Shaping a minibinder to a DUF5655 domain

A phenylalanine on one of the target's strands sits amid other aromatic and aliphatic side chains, with a helix nearby and charged residues around the edges. The target is a DUF5655 domain-containing protein from the PVC group, and the binder is a 65-residue design with three helices. All the structures here are computed, and every verdict on binding comes from a prediction, with no measurement behind it.

Target: MKSGDPSPIEDLMLLIETKRHSPSDTLDVVSSAARWLKSALKGAEIDFQYSSCDVDYYGFSSFTITRIYEGQRVVLNLKIAEIRSSPYVFAEVHAGDQPSQLQFPFFGNIRSDDDRDLLLHYTADFILSTTPA

Starting binder: DKSEREEYLKERMKRVVEQLKRIDPDDEEAQIRLFLQLLFLVSSLKEVNPDLSDEDIREILKKLA

The predicted pose of the binder on its target:
């Protein structure tokens, strides 16, 4: 039964329920942010593979940037999700067959001009660090 | 394999839920960061096992809490 105090888990359950009942609002926020990021990556001439995860319930856009560095596949994955009408981006970096460790070396709000700049600098740094000398 | 990926995702969800219980309730940025991690994990779980219903997801999260 419910306790007297709200908890972060109850807040997460409410967030999930809201997304389930208003999925078009989530899609609008994520799609707009994804269009910006697509344009920014294309303008920087960065190759990426785009996909969207399960738009029916949680709505994600995912950008996969794959590099070959020192004979190993190194991947940067940028994911965009909506929380309370704001588009947030998470980064994950994978080398070889390592499983994701949920260490998110980048996190930002795409509506923030500063975070947009930081995201692009972060992505450029990833490209440079995986480019042979 | 598919079964190993599901268990890995559930284990990671448990660790994020434990972190949510420990953070300062006034630290909104930390809460948003952890909520995003959980949403990504739930989305990944549904991709690995598309047969999971919304009620299944709720039960998994309640069990982890």
């Amino acid at each position: 039964m419910k306790s007297g105090d709200p908890s972060p888990i109850e807040d997460l359950m409410l967030l999930i329920e809201t997304k389930r009942h208003s999925p078009s609002d989530t899609l609008d926020v994520v799609s707009s942010a994804a269009r910006w990021l697509k344009s920014a990556l294309k303008g920087a001439e960065i190759d990426f593979q785009y996909s969207s995860c399960d738009v029916d319930y949680y709505g994600f856009s995912s950008f996969t940037i794959t590099r070959i560095y020192e004979g190993q596949r190194v991947v940067l994955n940028l994911k965009i999700a909506e929380i309370r009408s704001s588009p947030y981006v998470f980064a994950e970096v994978h080398a070889g067959d390592q499983p994701s460790q949920l260490q998110f070396p980048f996190f930002g709000n795409i509506r923030s001009d500063d975070d947009r700049d930081l995201l692009l600098h972060y992505t450029a740094d990833f490209i440079l660090s995986t480019t042979p000398a | 394999d598919k079964s190993e990926r599901e268990e890995y995702l559930k284990e990671r969800m448990k660790r994020v839920v434990e972190q949510l219980k420990r953070i300062d309730p006034d630290d909104e940025e930390a809460q948003i960061r952890l909520f995003l991690q959980l949403l990504f994990l739930v989305s990944s779980l549904k991709e690995v096992n598309p047969d999971l219903s919304d009620e299944d997801i709720r039960e998994i999260l309640k069990k982890l809490a």

That phenylalanine is the target's F90, and the binder's second helix lies across it. Each variant is made from the best design so far, called the reference, and compared with it. Edits always name binder residues.

Q: Does F40→Y, in helix 2, make the binder less effective in the prediction?

A: No, more effective. F40 rests against the target's F60, K79, A81 and F90. Tyrosine gives up A81, reaches S100 and L102, and hydrogen-bonds to E92, so its extra reach and hydroxyl plausibly help. This variant becomes the reference.

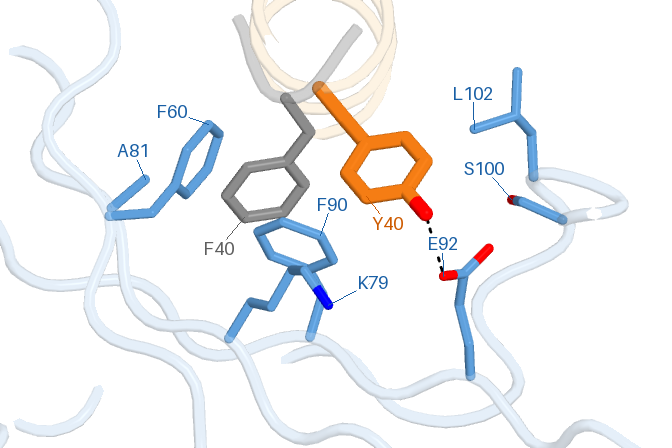
F40→Y, with the old side chain gray, the new one orange, and target residues including F60, F90 and E92 blue. In every panel, a dashed line is a polar contact in that particular model; the description keeps to bonds found in a majority of the models.

Q: Up, down or flat: predicted binding after L20→E in helix 1 and K46→L in helix 2?

A: Far down. In the reference, L20 touches the target's P8 and K46 its Y58. The variant cannot be placed with confidence. A charge at a nonpolar contact could be costly, but neither edit is tested alone.

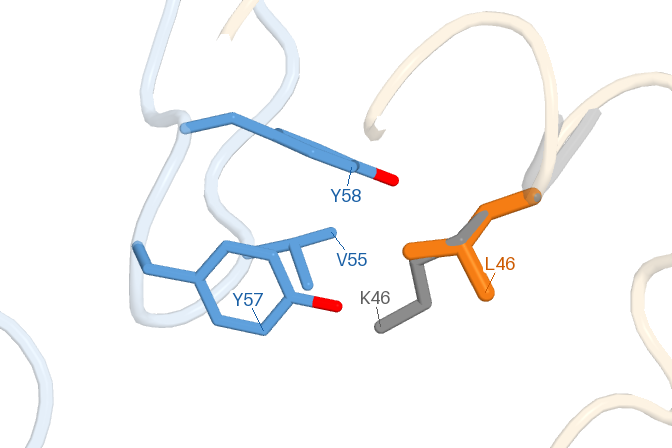
K46→L near the target's V55, Y57 and Y58, with the variant laid onto the earlier pose.

Q: Are D26→E in a loop and F35→Q in helix 2 likely to harm binding?

A: No, likely neutral. Neither acid at 26 holds a steady contact. F35 lies against the target's D11, L12 and L15, whereas glutamine hydrogen-bonds to D11, R84 and the backbone of P8. Polar bonds may make up for lost packing. The reference stays.

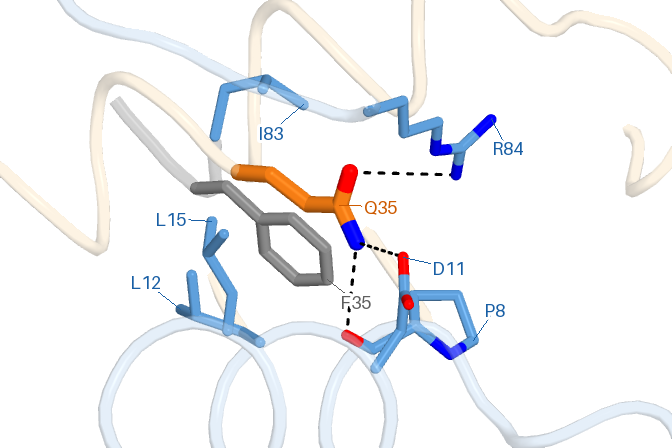
F35→Q beside the target's P8, D11, L12 and R84.

Q: Do E29→R and I32→T, both in helix 2, weaken modelled binding?

A: No, they strengthen it. Like the glutamate, R29 touches the target's F107, but it adds a hydrogen bond to that residue's backbone and a salt bridge to D115. T32 keeps isoleucine's contacts with the target's I83, Y88 and F107. A positive charge should suit D115, though the credit cannot be divided. Both edits are carried forward.

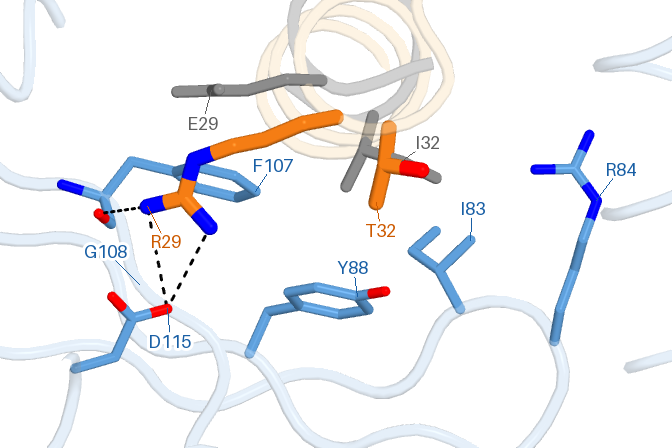
E29→R and I32→T among the target's I83, Y88, F107 and D115.

Q: Which way does predicted binding move after F35→W and K46→F in helix 2?

A: Down, and the binder docks differently. Position 35 leaves the target's D11 and R84 for the area around F60, F90 and E92. Position 46, which only grazed the target's Y57 and Y58, now meets I83 and R84. The larger rings may fit the earlier arrangement poorly.

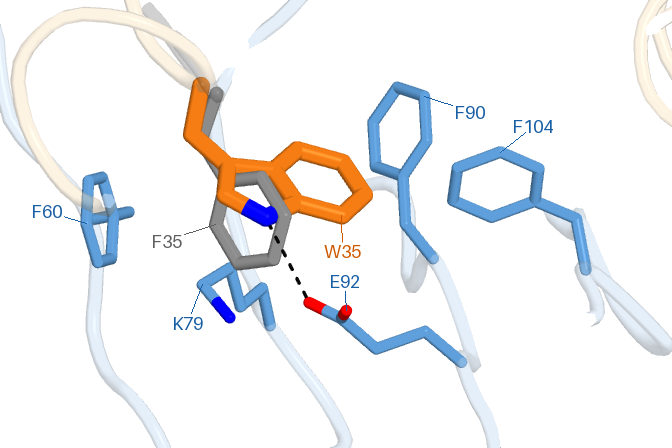
F35→W by the target's F60, F90 and E92, with the old binder laid onto the new pose.

Q: Are L36→I in helix 2 and D54→R in helix 3 expected to be harmful?

A: Yes, very. I36 keeps the target's F90 and F107 but trades Y88 for I83. D54 has a salt bridge to the target's R20 and a hydrogen bond to Y57, while arginine finds no lasting partner. Charge reversal is a plausible cause, though the changed branching at 36 may matter too.

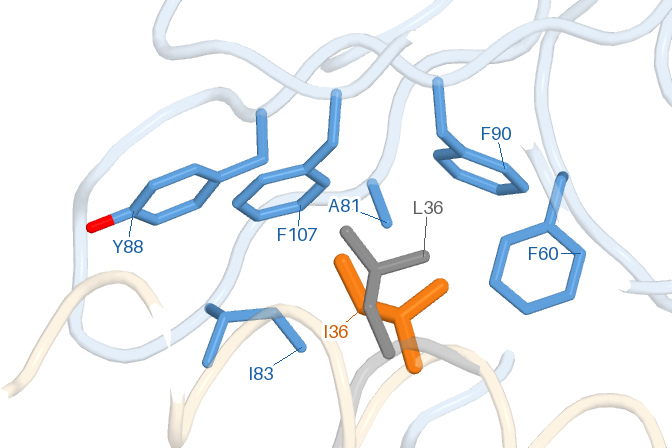
L36→I among the target's I83, Y88, F90 and F107.

Q: Does L61→A, in helix 3, leave the binder less effective in the model?

A: No, about equally effective. Alanine still touches the target's I9, as leucine does, which suggests that this contact needs little bulk. The reference keeps leucine.

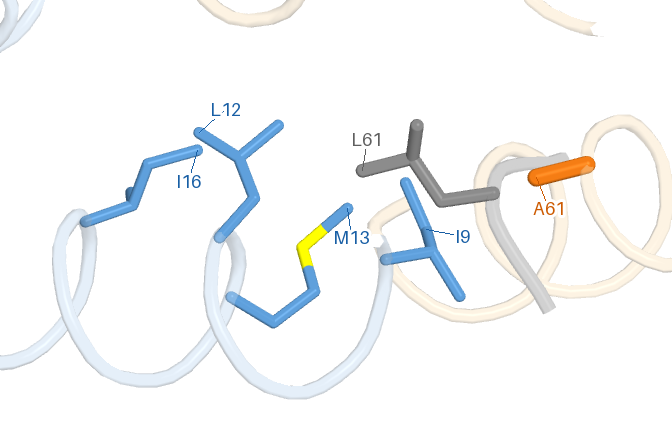
L61→A facing the target's I9, L12, M13 and I16.

Q: Up, down or flat: computed binding after L20→A in helix 1 and L41→P in helix 2?

A: Sharply down. The reference leucines touch the target's P8 and L102 respectively, and the variant has no reliable docked position. Proline tends to break a helix, and alanine removes nonpolar surface, so either could be responsible.

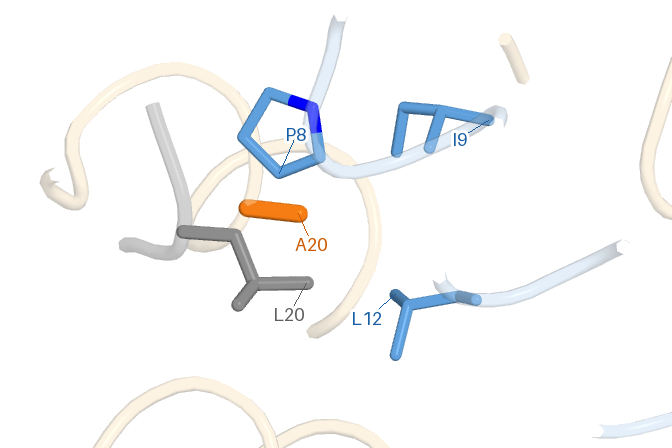
L20→A near the target's P8, I9 and L12.

Q: Is S43→W, in helix 2, likely to hurt binding?

A: Yes, likely harmful. Serine touches the target's Y58, and tryptophan adds C53 and F60. However, the binder's V42 loses Y58, and its K46 comes close to the target's like-charged R20. The big ring may push its neighbours into poorer positions.

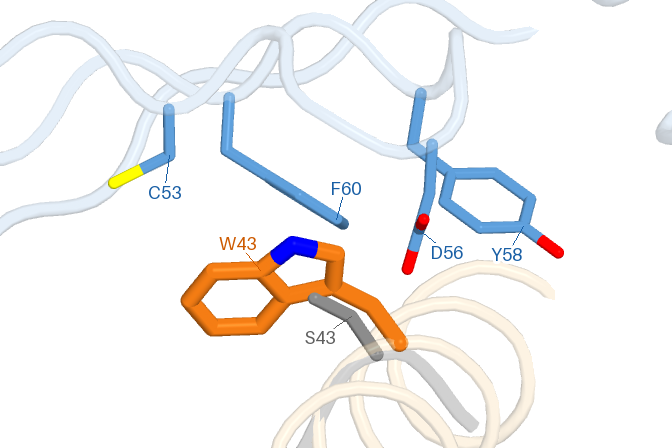
S43→W beside the target's C53, Y58 and F60.

Q: Does Y40→I, in helix 2, reduce predicted binding?

A: No, it improves it. Both side chains meet the target's F60, K79, F90, L102 and F104, and tyrosine's bond to E92 is already absent in this reference. The binder's Y8 also gains hydrogen bonds to the target's Q101 and Q103. A compact side chain may sit more comfortably here, though the contacts do not establish why. I40 joins the reference.

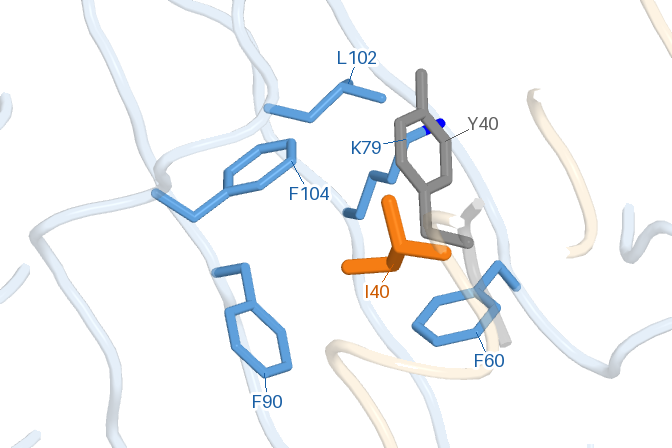
Y40→I against the target's F60, K79, F90, L102 and F104.

Q: Where does modelled binding go after L61→V in helix 3?

A: It stays about flat. Valine keeps leucine's contact with the target's I9. As with alanine, a smaller nonpolar side chain seems sufficient, and the reference is unchanged.

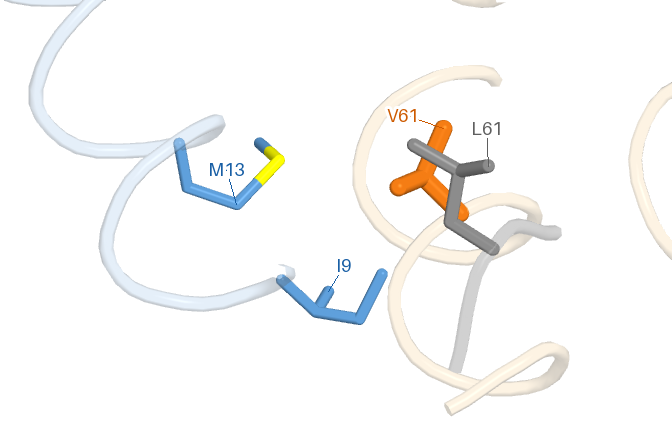
L61→V near the target's I9 and M13, with the old binder laid onto the new pose.

Q: Are T32→I and I40→Y, in helix 2, likely to be harmful?

A: Yes, binding is predicted to fall. Position 32 still meets the target's I83, Y88 and F107, and position 40 keeps its partners too, so the contacts offer no explanation. The result agrees with the earlier preference for isoleucine at 40 and leaves the role of 32 open.

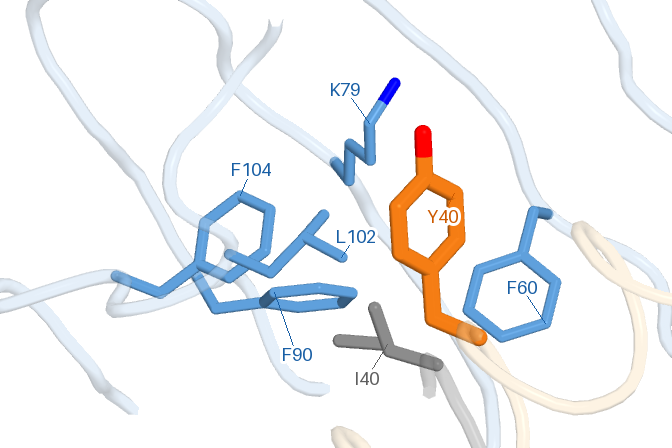
I40→Y among the target's F60, K79, F90, L102 and F104.

Q: Does Y8→A, in helix 1, make the modelled binder less effective?

A: No, about equally effective. Tyrosine hydrogen-bonds to the target's Q101 and Q103, while alanine has no steady contact. Those bonds may be worth little, or a new salt bridge from the binder's R12 to the target's E92 may compensate. The reference keeps Y8.

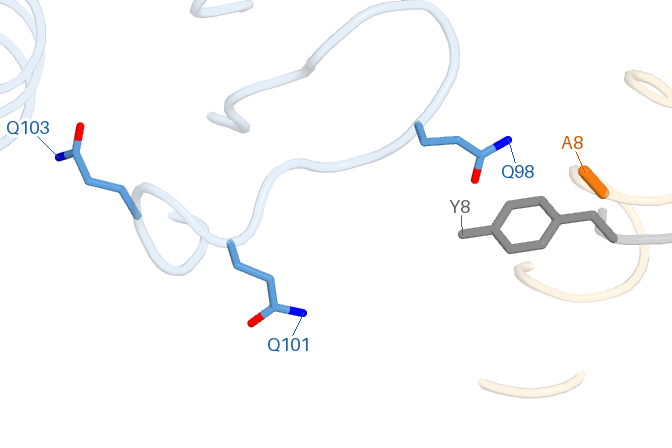
Y8→A near the target's Q98, Q101 and Q103.

Q: Up, down or flat: predicted binding after I40→M in helix 2 and D54→F in helix 3?

A: Down. Methionine keeps most of isoleucine's partners but loses the target's L102. F54 lies against the target's I16, E17, R20 and Y57, without aspartate's salt bridge or hydrogen bond. The added packing may not repay those losses.

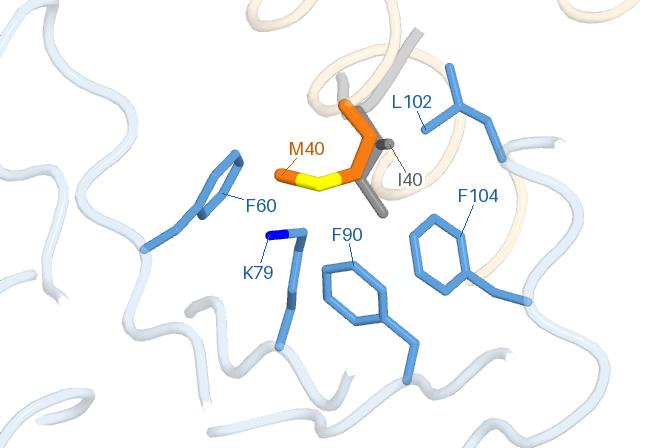
I40→M beside the target's F60, F90, L102 and F104.

Q: Are Y8→N in helix 1 and D54→L in helix 3 expected to harm binding?

A: Yes, badly. N8 loses tyrosine's bonds to the target's Q101 and Q103. L54 touches the target's I16, R20 and Y57 but cannot make aspartate's polar bonds. Since alanine is tolerated at 8, suspicion leans toward 54, although asparagine could carry its own cost.

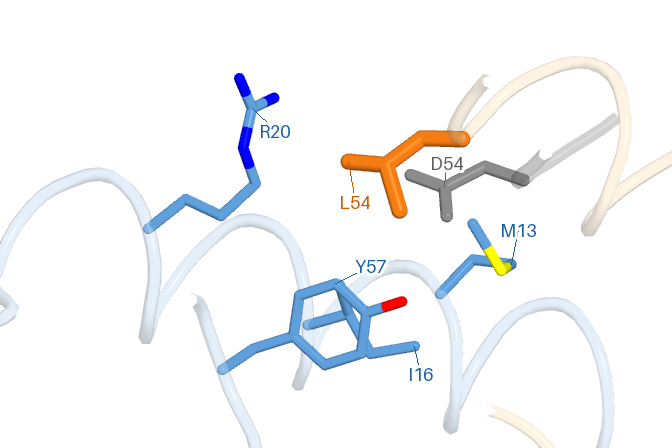
D54→L by the target's M13, I16, R20 and Y57.

Q: Does R5→K, in helix 1, weaken computed binding?

A: Yes, greatly. Arginine hydrogen-bonds to the backbone of the target's S100, while lysine has no steady partner, and the binder's Y8 loses hold of the target's Q101. Similar losses accompany Y8→A without a penalty, so the contacts do not account for so large a drop.

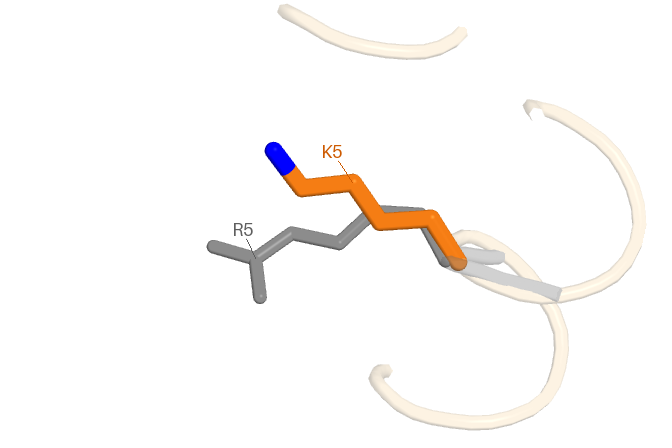
R5→K, with the old binder laid onto the new pose and no target residue close enough to draw.

Q: Which way does predicted binding go after I40→Y and S43→N in helix 2?

A: Down. Y40 loses isoleucine's contact with the target's F90, while N43 touches the target's Y58 just as serine does. Tyrosine alone already trails isoleucine at 40, so asparagine need not be at fault.

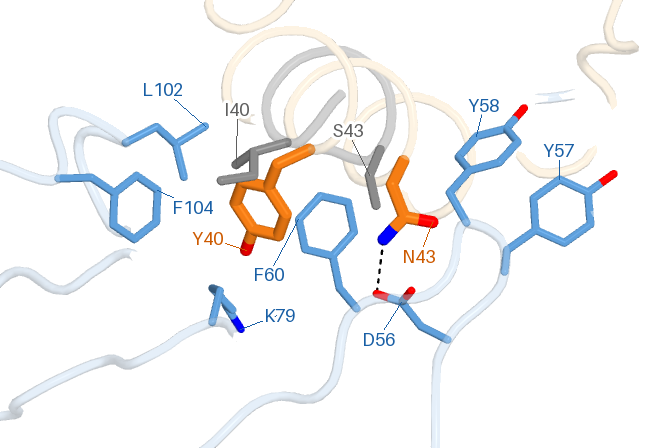
I40→Y and S43→N near the target's Y58, F60, K79 and L102.

Q: Are S44→N in helix 2 and R58→I in helix 3 likely to harm binding?

A: No, they are likely beneficial. Position 44 stays marginal, brushing the target's K79 instead of L102. The binder's R58 only skims the target's E10 and M13, whereas isoleucine settles against I16 and E17. Nonpolar contact with that helix may help, but the edits come together and the pose shifts as well. Both are kept.

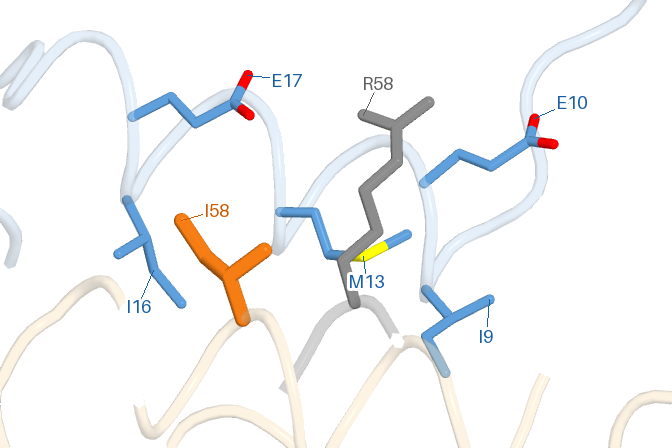
R58→I along the target's E10, M13, I16 and E17.

This last variant is the best overall. It carries E29→R, I32→T, F40→I, S44→N and R58→I, has a confidently modelled interface, and is predicted to bind far better than the start.

Final binder: DKSEREEYLKERMKRVVEQLKRIDPDDERAQTRLFLQLLILVSNLKEVNPDLSDEDIIEILKKLA

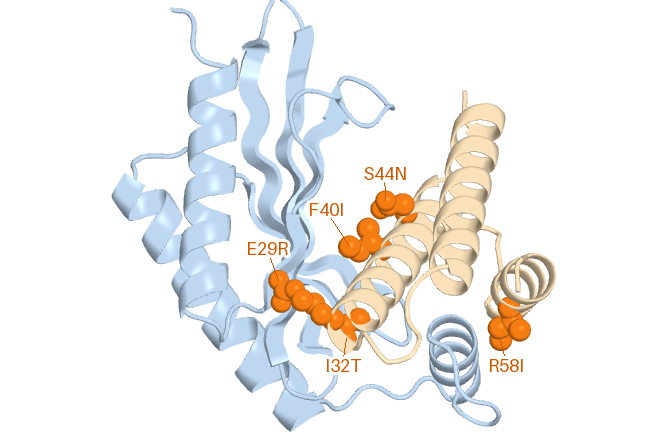
The whole final complex, with the target pale blue, the binder pale orange and the side chains that differ from the start as orange spheres.

The predictions favor a mostly nonpolar face on helix 2, with the binder's L36, L39 and I40 covering the target's Y58, F60, I83, Y88, F90 and F107. At 40, isoleucine is preferred to tyrosine, and 43 does better with serine than tryptophan. The binder's R29, reaching the target's D115, is favored together with T32.

The target's helix from P8 to E17 is met by the binder's L20, F35, I58 and L61, although 61 can be smaller and 35 appears to accept glutamine. Arginine is preferred to lysine at binder position 5, while the ring at 8 is dispensable. Aspartate looks safest at 54, where it ends up paired with the target's K19: every replacement fares worse, though always alongside another edit. With the same caveat, the predictions discourage replacing L20, putting proline in helix 2, and placing larger rings at 35 and 46.